A lysine on a helix of the target, an EthD domain-containing protein from leotiomyceta, reaches between the heavy and light chains of the starting antibody Fv and meets acidic side chains from both.

Target: MESQQLLALTICGYKKSDISEEDYRHYMTKVHAPLVAGLMEKYGFVSWNMTHNTSATRPEMAKLYDPQFANVADYDAIVQIVFKDVDDFVRMKADPHFMKSVTPDHEKFADTKRSKYVTHLREE

Starting Fv: VH: EVQLQQSGGELAKPGASVKMSCKSSGYTFTDYLVHWAKQAAGAGLEWIGYIMLENGYTAYNAAFKGKATLAADKSSSTAYMAAAALTSEDSAVYYCARDDQNDNVYWGQGTTLTVSS VL: DVLMTQAPLTLPVSLGDQASISCRSSQALEDVNGITYLEWYLQKPGQSPALLIYKVSDRASGVPDRFSGSGSGTDFTLKISRVEAEDLGVYYCFQESVDYSTFGGGTKLEIK

Computed backbone of the complex, before any changes:
Amino acid sequence: MESQQLLALTICGYKKSDISEEDYRHYMTKVHAPLVAGLMEKYGFVSWNMTHNTSATRPEMAKLYDPQFANVADYDAIVQIVFKDVDDFVRMKADPHFMKSVTPDHEKFADTKRSKYVTHLREE
Amino acid sequence: EVQLQQSGGELAKPGASVKMSCKSSGYTFTDYLVHWAKQAAGAGLEWIGYIMLENGYTAYNAAFKGKATLAADKSSSTAYMAAAALTSEDSAVYYCARDDQNDNVYWGQGTTLTVSS
Amino acid sequence: DVLMTQAPLTLPVSLGDQASISCRSSQALEDVNGITYLEWYLQKPGQSPALLIYKVSDRASGVPDRFSGSGSGTDFTLKISRVEAEDLGVYYCFQESVDYSTFGGGTKLEIK
């Protein structure tokens, strides 16, 4: 049995312009994430995490004071999902729960047209 | 308003193939499923399968594997169903249905297939 | 594979009656985060099917409140509190999953 290389999907997201960053964080953590949790288990995803840029954390970048960090990204949130096969994610997108409950929920908190996505190798 | 327009009725001989279409209009969102169903005269609905228009992912009723082939052209918002090796048992009305992410389902008007015996 | 069995096959009623249609699955339907994706459709004579109920109990847009759906696991019910002439036709339940979906055999609602 060959060792399987893990993949990660990184979703770089932006909040809707008409909600506060506090409401955005609350909705994502307390409402949206629980809505998706059953699918993560069903499709055997290895792990996932969520991080937020807030008005409190964005100034911390300036304290690094290093020309290497001059190109600062402006995403409001980053979600990373780790899986063995991209086909599991493709199959999950066709799941009735994803189609009818998860996808419509994105419109309540996210500016989905601005989101950026990358699939990349997870290195140890 | 979303509408599904199915291709016109087909008359086929046994052993032939047919390809029918289902075009979505009035809404350009491509992240949805198109289901296909068969209804023979006087019978109930029988699920054939679905295709996800955006990426071509499919699932089939086992009874239709090898009989039906689903395809999609996302640039024209059109789904297709092909059926091969036709027999008189394939004579039916075939429906497509668009399963919208907003908990709406839109049905086409049906395509009648008649396989002459 | 999940089989969906409807009862009765034919339901004769008088206008104004309450009607109840049963849909039973061969195994418990999947419940994802407390939600089951079971739908009810009405096909009126000469028409395409139209959605009545989704997620077991939610009415589709424009569906009168005399229609209600309930159930869980293997047993699901569609009720019509006061049957009107426009309600006549064939009712189908429909279960969805990522791997396959299944229509019930249908229940014809007709006048006695």
């Amino acid at each position: 049995m060959e060792s399987q290389q893990l993949l990660a999907l990184t979703i770089c997201g932006y909040k809707k312009s008409d909600i506060s960053e506090e409401d955005y964080r609350h909705y994502m953590t307390k409402v949206h994430a629980p809505l998706v949790a059953g699918l993560m288990e069903k499709y055997g995803f290895v792990s996932w995490n969520m991080t937020h840029n807030t008005s409190a954390t964005r100034p911390e970048m300036a304290k690094l004071y290093d020309p290497q960090f001059a190109n600062v990204a402006d995403y409001d949130a980053i979600v990373q999902i780790v899986f063995k096969d991209v086909d599991d994610f493709v199959r999950m997108k066709a799941d009735p729960h994803f189609m009818k409950s998860v996808t419509p929920d994105h419109e309540k908190f996210a500016d989905t047209k601005r989101s950026k996505y990358v699939t990349h190798l997870r290195e140890e | 308003e979303v509408q599904l327009q199915q291709s016109g009725g087909e008359l086929a001989k046994p052993g032939a193939s047919v390809k029918m279409s289902c075009k979505s209009s009035g809404y350009t969102f491509t992240d949805y499923l198109v289901h296909w169903a068969k209804q023979a005269a006087g019978a109930g609905l029988e699920w054939i399968g679905y295709i996800m228009l955006e990426n071509g992912y499919t699932a089939y009723n086992a009874a239709f594997k090898g009989k039906a082939t689903l395809a999609a052209d996302k640039s024209s918002s059109t789904a297709y169903m092909a059926a091969a090796a036709l027999t008189s048992e394939d004579s039916a009305v075939y429906y497509c249905a668009r399963d919208d992410q907003n908990d709406n389902v839109y049905w086409g008007q049906g395509t009648t297939l008649t396989v002459s015996s | 594979d999940v089989l969906m069995t409807q009862a009765p096959l034919t339901l004769p009623v008088s206008l104004g009656d309450q009607a109840s249609i049963s849909c039973r699955s061969s195994q418990a339907l999947e419940d994802v985060n407390g939600i089951t994706y079971l739908e009810w459709y009405l096909q009126k004579p000469g028409q395409s099917p139209a959605l009545l109920i989704y997620k077991v109990s939610d009415r589709a847009s424009g569906v009168p409140d005399r229609f209600s759906g309930s159930g869980s696991g293997t047993d699901f019910t569609l009720k019509i509190s006061r049957v009107e002439a426009e309600d006549l036709g064939v009712y189908y339940c429909f279960q969805e999953s990522v791997d396959y979906s299944t229509f019930g055999g249908g229940t014809k609602l007709e006048i006695k």

All structures and outcomes here are computed predictions, with no assay behind them. Numbering runs sequentially along each chain rather than by an antibody scheme. Binder residues are marked heavy or light, and the rest belong to the target.

The lysine is K100, and its helix also presents P96, H97, M99 and S101. Beside it lies a helical patch made of V90, R91, K93 and A94. Each mutant is built on the template, the best design so far, and is compared with it.

The first mutant combines light Y37K, S97G and V98I. Light Y37, in CDR-L1, lies against P96, H97 and K100 and hydrogen-bonds to H97 and S101. In CDR-L3, light S97 grazes P96, and light V98 rests on R91, A94 and D95. By the model's account, the mutations likely diminish binding greatly. No reliable pose emerges, but trading an aromatic ring for a positive charge beside K100 is a plausible cause.

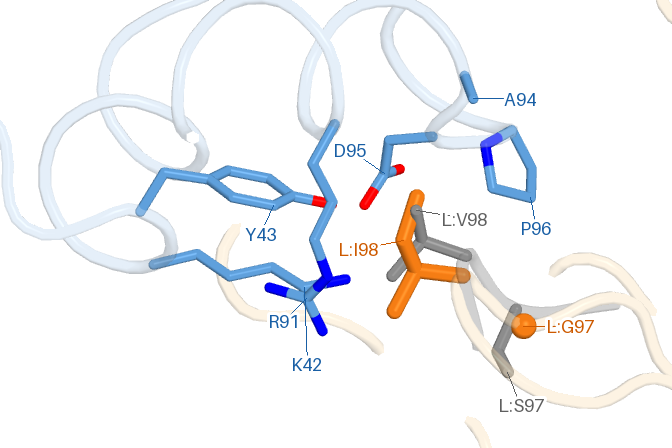
Light V98I and S97G are laid onto the template's pose near K42, R91, A94 and P96, with old side chains gray, new ones orange and target residues blue. These views use one predicted model apiece and draw its polar contacts as dashes; the text counts only contacts that most of the models share.

Heavy Y32L comes with light E30M and D99G. Heavy Y32 only brushes M99, while light E30 and light D99 form salt bridges with K42 and R91, respectively. Predicted affinity falls sharply relative to the template. The complex cannot be placed with confidence, so blaming either missing charge is conjecture.

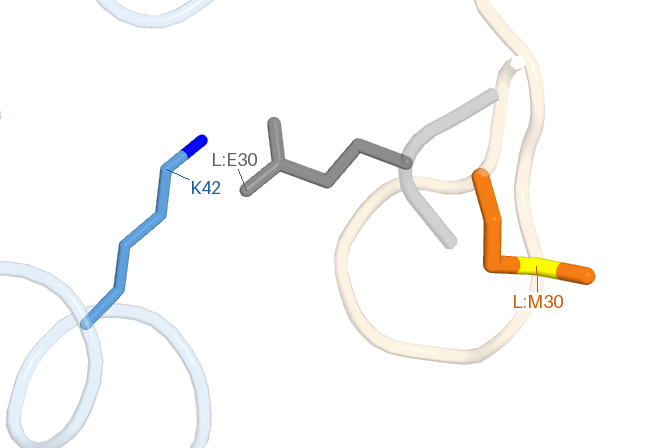
Light E30M is shown with K42.

Heavy D31Y, Y32F and D99E alter two CDR-H1 residues that skim M99 and a CDR-H3 aspartate paired with K100. Modelled binding is much weaker than the template's. There is no dependable pose to inspect. The longer glutamate may fit K100 poorly despite keeping the charge, though the CDR-H1 mutations could also be responsible.

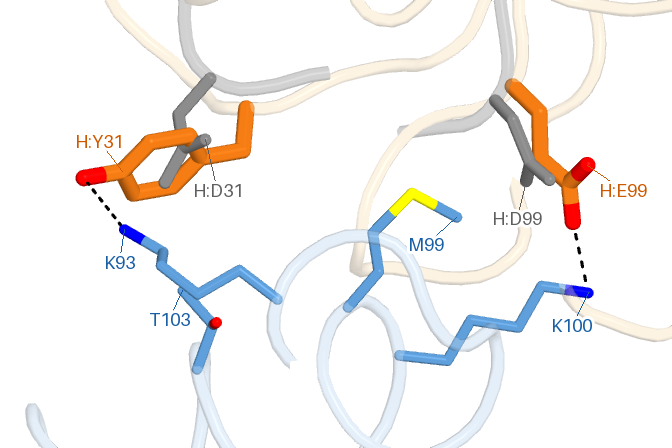
Heavy D31Y and D99E appear with K93, M99, K100 and T103.

Heavy L33Y is paired with light N33S. The leucine contacts M99, and the asparagine sits against H97 and hydrogen-bonds to the P34 backbone. This mutant is predicted to bind worse, so the starting Fv remains the template. Heavy Y33 still meets M99, but light S33, perhaps too short, loses the P34 bond. Heavy Y50 also leaves A94, so either chain could bear the cost.

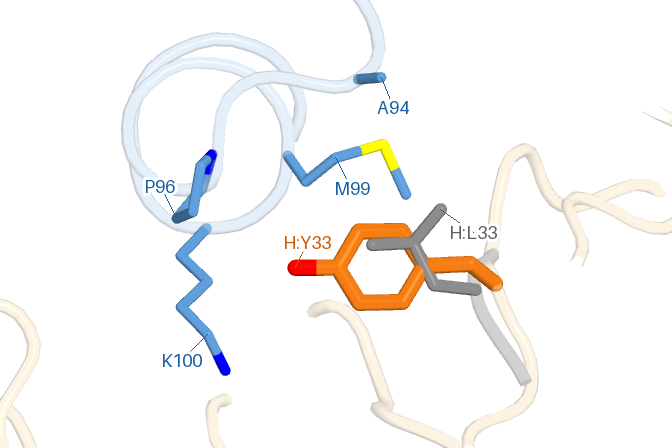
Heavy L33Y is drawn beside A94, P96, M99 and K100.

Heavy F29Y and D103N accompany light E30V. Heavy F29 has no lasting target contact, heavy D103 in CDR-H3 just reaches K100, and light E30 pairs with K42 while lying near the like-charged D95. In the model, the set favors complex formation, and it becomes the template. Heavy N103 now lies against K100 and hydrogen-bonds to its backbone, which light K55 also engages. Heavy Y29 and light V30 make no persistent contact. The gain may come from an amide that can donate a hydrogen bond, from less repulsion near D95, or both.

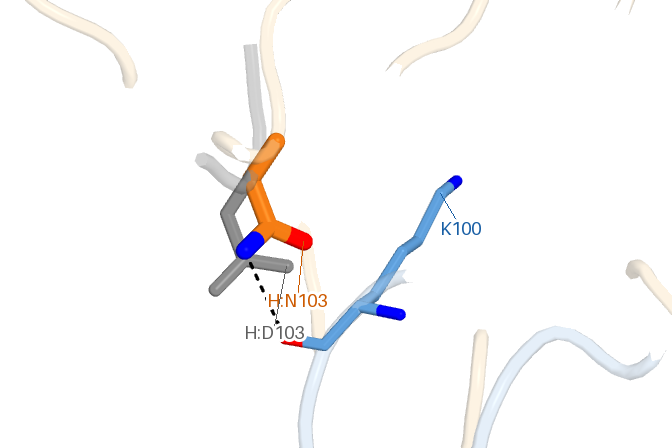
Heavy D103N is shown next to K100.

Heavy D31N, Y57F and D99S come next. In this template heavy D31 pairs with K93, heavy Y57 in CDR-H2 covers V90, R91 and A94, and heavy D99 pairs with K100. The model indicates that binding likely drops a long way. Heavy F57 keeps the packing, but both salt bridges vanish, along with the bonds to the K100 backbone. Lost charge pairing is the likelier explanation.

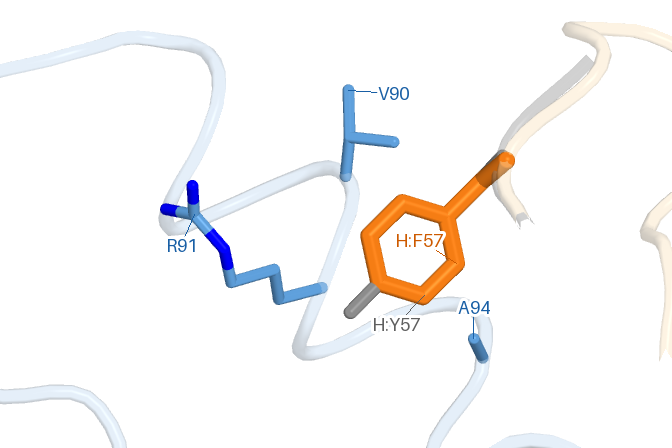
Heavy Y57F appears with V90, R91 and A94.

Heavy N103S and light V32I change the asparagine at K100 and a valine touching G38, L39 and H97. Computed affinity decreases relative to the template. Heavy S103 loses the backbone bond, and light I32 meets G38 and E41 while leaving L39 and H97. The serine may be too short, or the isoleucine too bulky for the valine's niche.

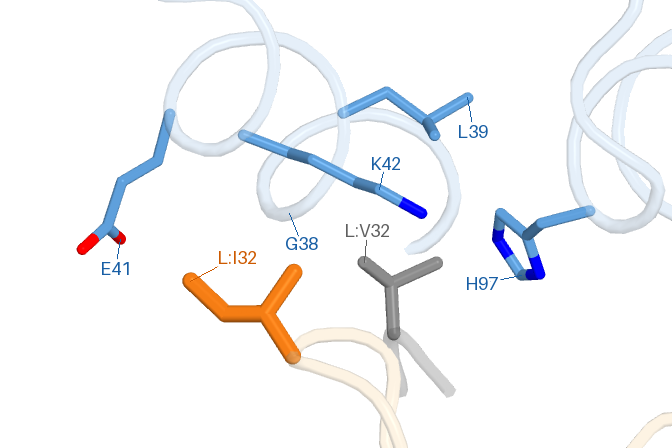
Light V32I is drawn among G38, L39, E41, K42 and H97.

Light N33S returns with light D58E. The asparagine bonds to the P34 backbone and touches L35 and H97, whereas the CDR-L2 aspartate has no regular target partner. Binding is predicted to be far weaker than the template's. Light S33 bonds to H97 instead of P34, and the bonds to the K100 backbone disappear. Both mutants with this serine lose the P34 bond, which suggests that asparagine's reach matters.

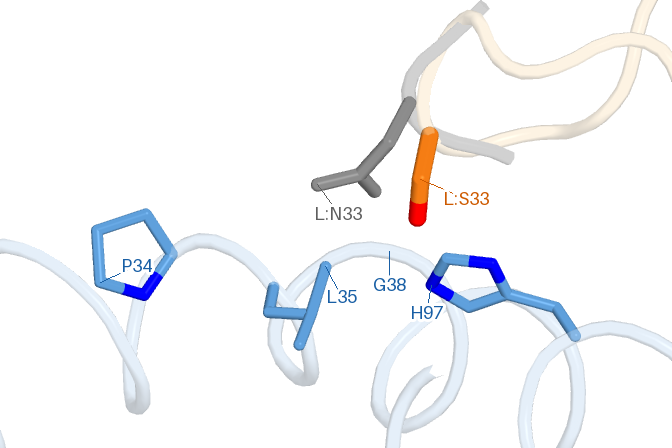
Light N33S is shown with P34, L35, G38 and H97.

Heavy L33Y now joins light E96L. The leucine rests on A94 and M99, and the CDR-L3 glutamate touches P96 and pairs with K100. The mutant is expected to bind about equally, and the template stays. Heavy Y33 adds a hydrogen bond to the A94 backbone, and light L96 lies along P96 and K100. These gains may offset the lost salt bridge and the packing given up by heavy Y50, M52 and Q101.

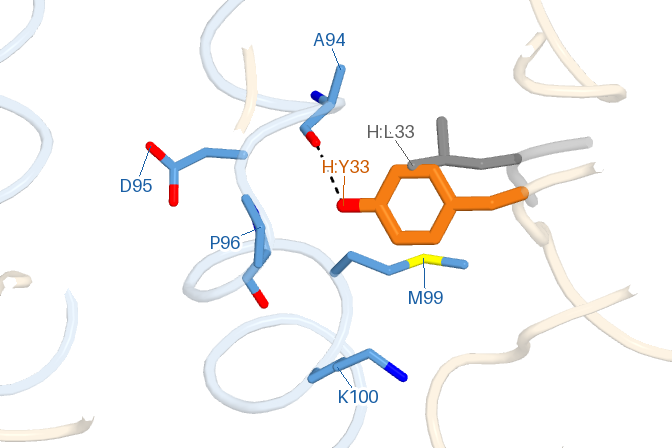
Heavy L33Y appears near A94, D95, P96, M99 and K100.

Heavy Y57W and light Y37I replace the tyrosine over V90, R91 and A94 and the one bonded to H97 and S101. The pair is predicted to disfavor complex formation. Heavy W57 extends to D87, while neighboring CDR-H2 contacts with K93 and A94 lapse. Light I37 preserves the packing but has no hydroxyl, and its missing hydrogen bonds probably contribute.

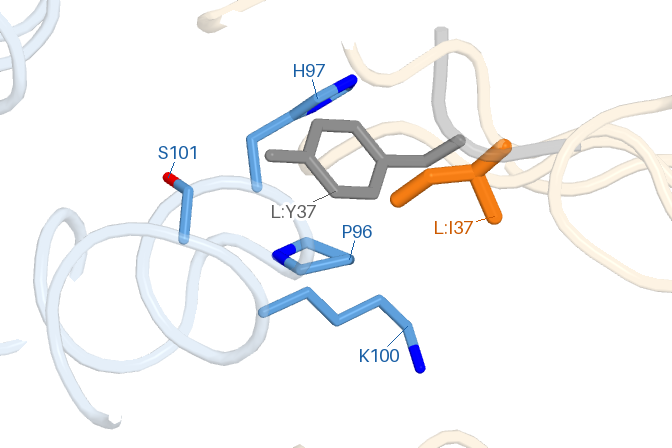
Light Y37I is drawn with P96, H97, K100 and S101.

Heavy D100E and light D31S change an aspartate at the fringe of M99 and K100 and another close to the negative D95. According to the model, they likely weaken binding severely. Light S31 gains contact with H97, but heavy Y50 shifts from A94 to P96 and heavy N103 loses its K100 backbone bond. The glutamate may disturb CDR-H3, although the contacts do not settle the cause.

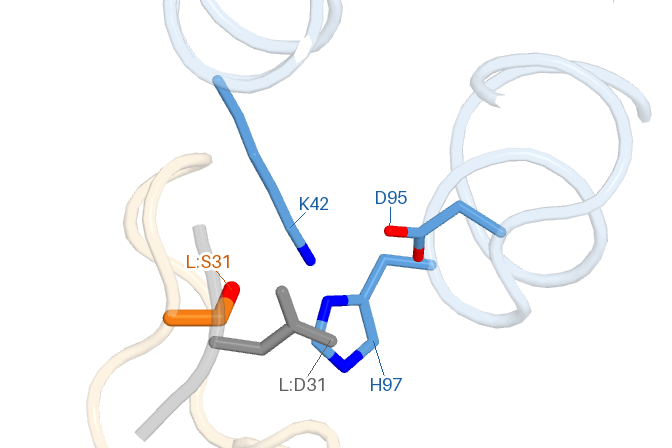
Light D31S is shown near K42, D95 and H97.

Heavy L33Y and light E96L reappear with heavy L53F. Heavy L33 contacts A94 and M99, light E96 contacts P96 and K100, and heavy L53 in CDR-H2 holds no stable contact. Predicted affinity rises, and this mutant becomes the template. Heavy Y33 again bonds to the A94 backbone. K100 loses its salt bridges to light E39 and light E96, but lies against light L96 and bonds to heavy N103 and the heavy D100 backbone. Leucine plausibly suits the lysine's hydrocarbon stem. Only heavy L53F separates this mutant from the earlier tie, yet the phenylalanine has no steady target contact, so its effect is presumably indirect.

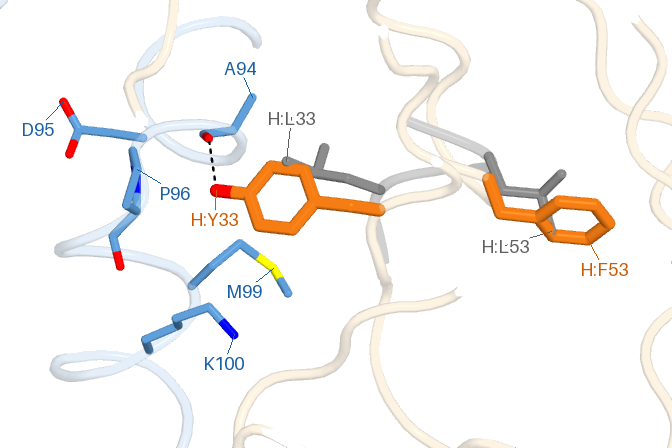
Heavy L33Y and L53F appear with A94, D95, P96, M99 and K100.

Heavy Y29S and Y33M remove two CDR-H1 rings. Heavy Y29 by now hydrogen-bonds to T112 and leans on K113, while heavy Y33 engages A94 and M99. Modelled binding is far below the template's. Heavy S29 loses hold of the target, and heavy M33 touches P96 and M99 without the A94 bond. Neither seems able to replace a hydroxyl held out on a rigid ring, though their shares of the loss are unknown.

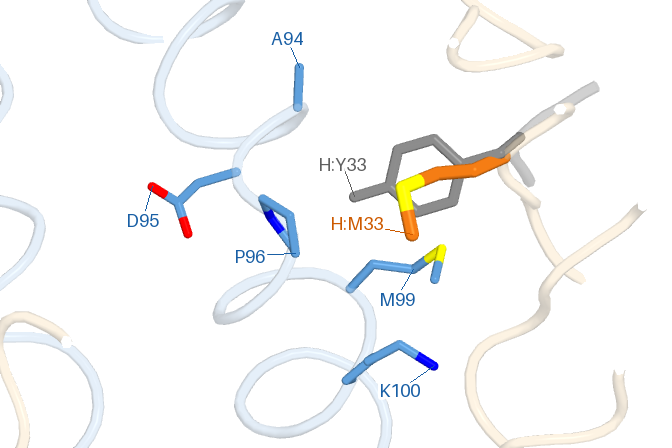
Heavy Y33M is drawn beside A94, P96 and M99.

Heavy Y33Q, M52V and D99S alter two residues lying on A94 and M99 and the aspartate paired with K100. The mutant is expected to bind worse. Heavy Q33 keeps the A94 backbone bond, heavy V52 scarcely reaches A94, and heavy S99 offers K100 a hydrogen bond in place of a salt bridge. Thinner packing and the missing charge may both count.

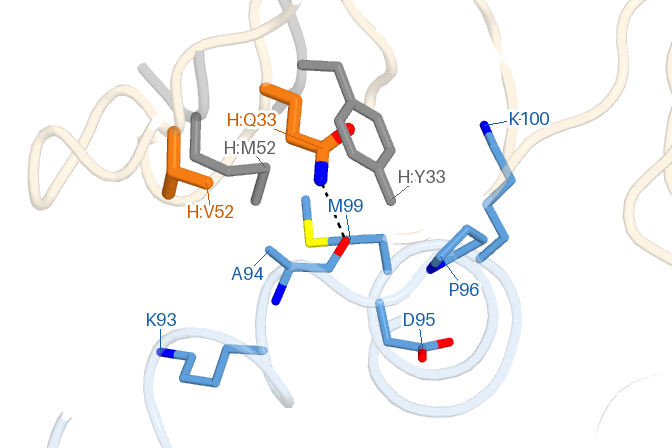
Heavy Y33Q and M52V are shown with K93, A94, P96 and M99.

Heavy T30V and light Y100S change a CDR-H1 threonine resting on T103 and a CDR-L3 tyrosine without a consistent target contact. The model suggests that they favor complex formation, and both are kept. Heavy V30 still rests on T103 and light S100 gains no partner, so the contacts leave the improvement unexplained.

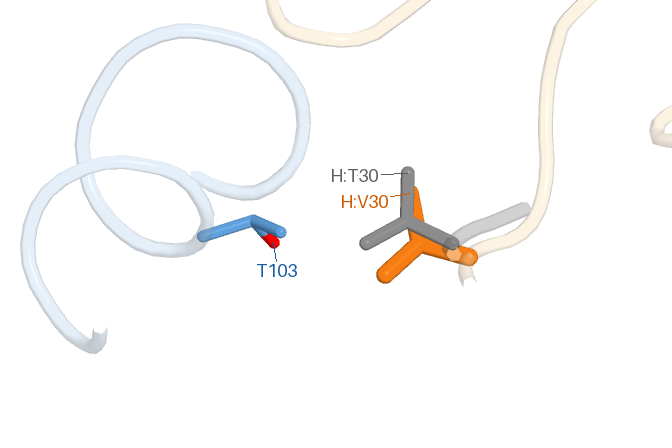
Heavy T30V appears next to T103.

That mutant is the best design overall, with a confidently modelled interface and much stronger predicted binding than the start. It carries heavy F29Y, T30V, L33Y, L53F and D103N, with light E30V, E96L and Y100S.

Final Fv: VH: EVQLQQSGGELAKPGASVKMSCKSSGYTYVDYYVHWAKQAAGAGLEWIGYIMFENGYTAYNAAFKGKATLAADKSSSTAYMAAAALTSEDSAVYYCARDDQNNNVYWGQGTTLTVSS VL: DVLMTQAPLTLPVSLGDQASISCRSSQALVDVNGITYLEWYLQKPGQSPALLIYKVSDRASGVPDRFSGSGSGTDFTLKISRVEAEDLGVYYCFQLSVDSSTFGGGTKLEIK

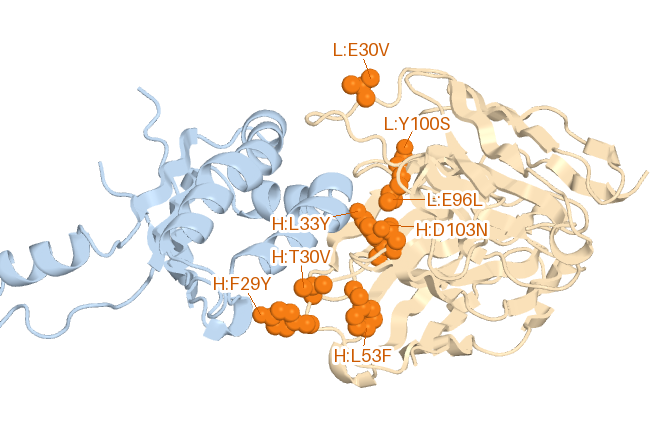
The whole final complex shows the target in pale blue and the binder in pale orange, with side chains that differ from the start as orange spheres.

The predictions favor a mixed pocket around K100: an aspartate at heavy 99 for charge, an asparagine at heavy 103 and a lysine at light 55 for hydrogen bonds, and room for a leucine at light 96. They favor tyrosines that both pack and hydrogen-bond, at light 37 for H97 and S101, heavy 33 for A94 and M99, heavy 57 for R91, and heavy 29 for T112. Around these, the preferred design keeps light N33 at the P34 backbone, a compact light V32, light D99 opposite R91 and heavy M52 over A94 and M99, with heavy F53 apparently helping indirectly.

Because the mutations come in groups, most single-position preferences are inferences. With that caution, the predictions argue against shortening the polar contact residues to serine, lengthening the aspartates at heavy 99 and 100, and removing the ring at light 37, especially for a positive charge beside K100.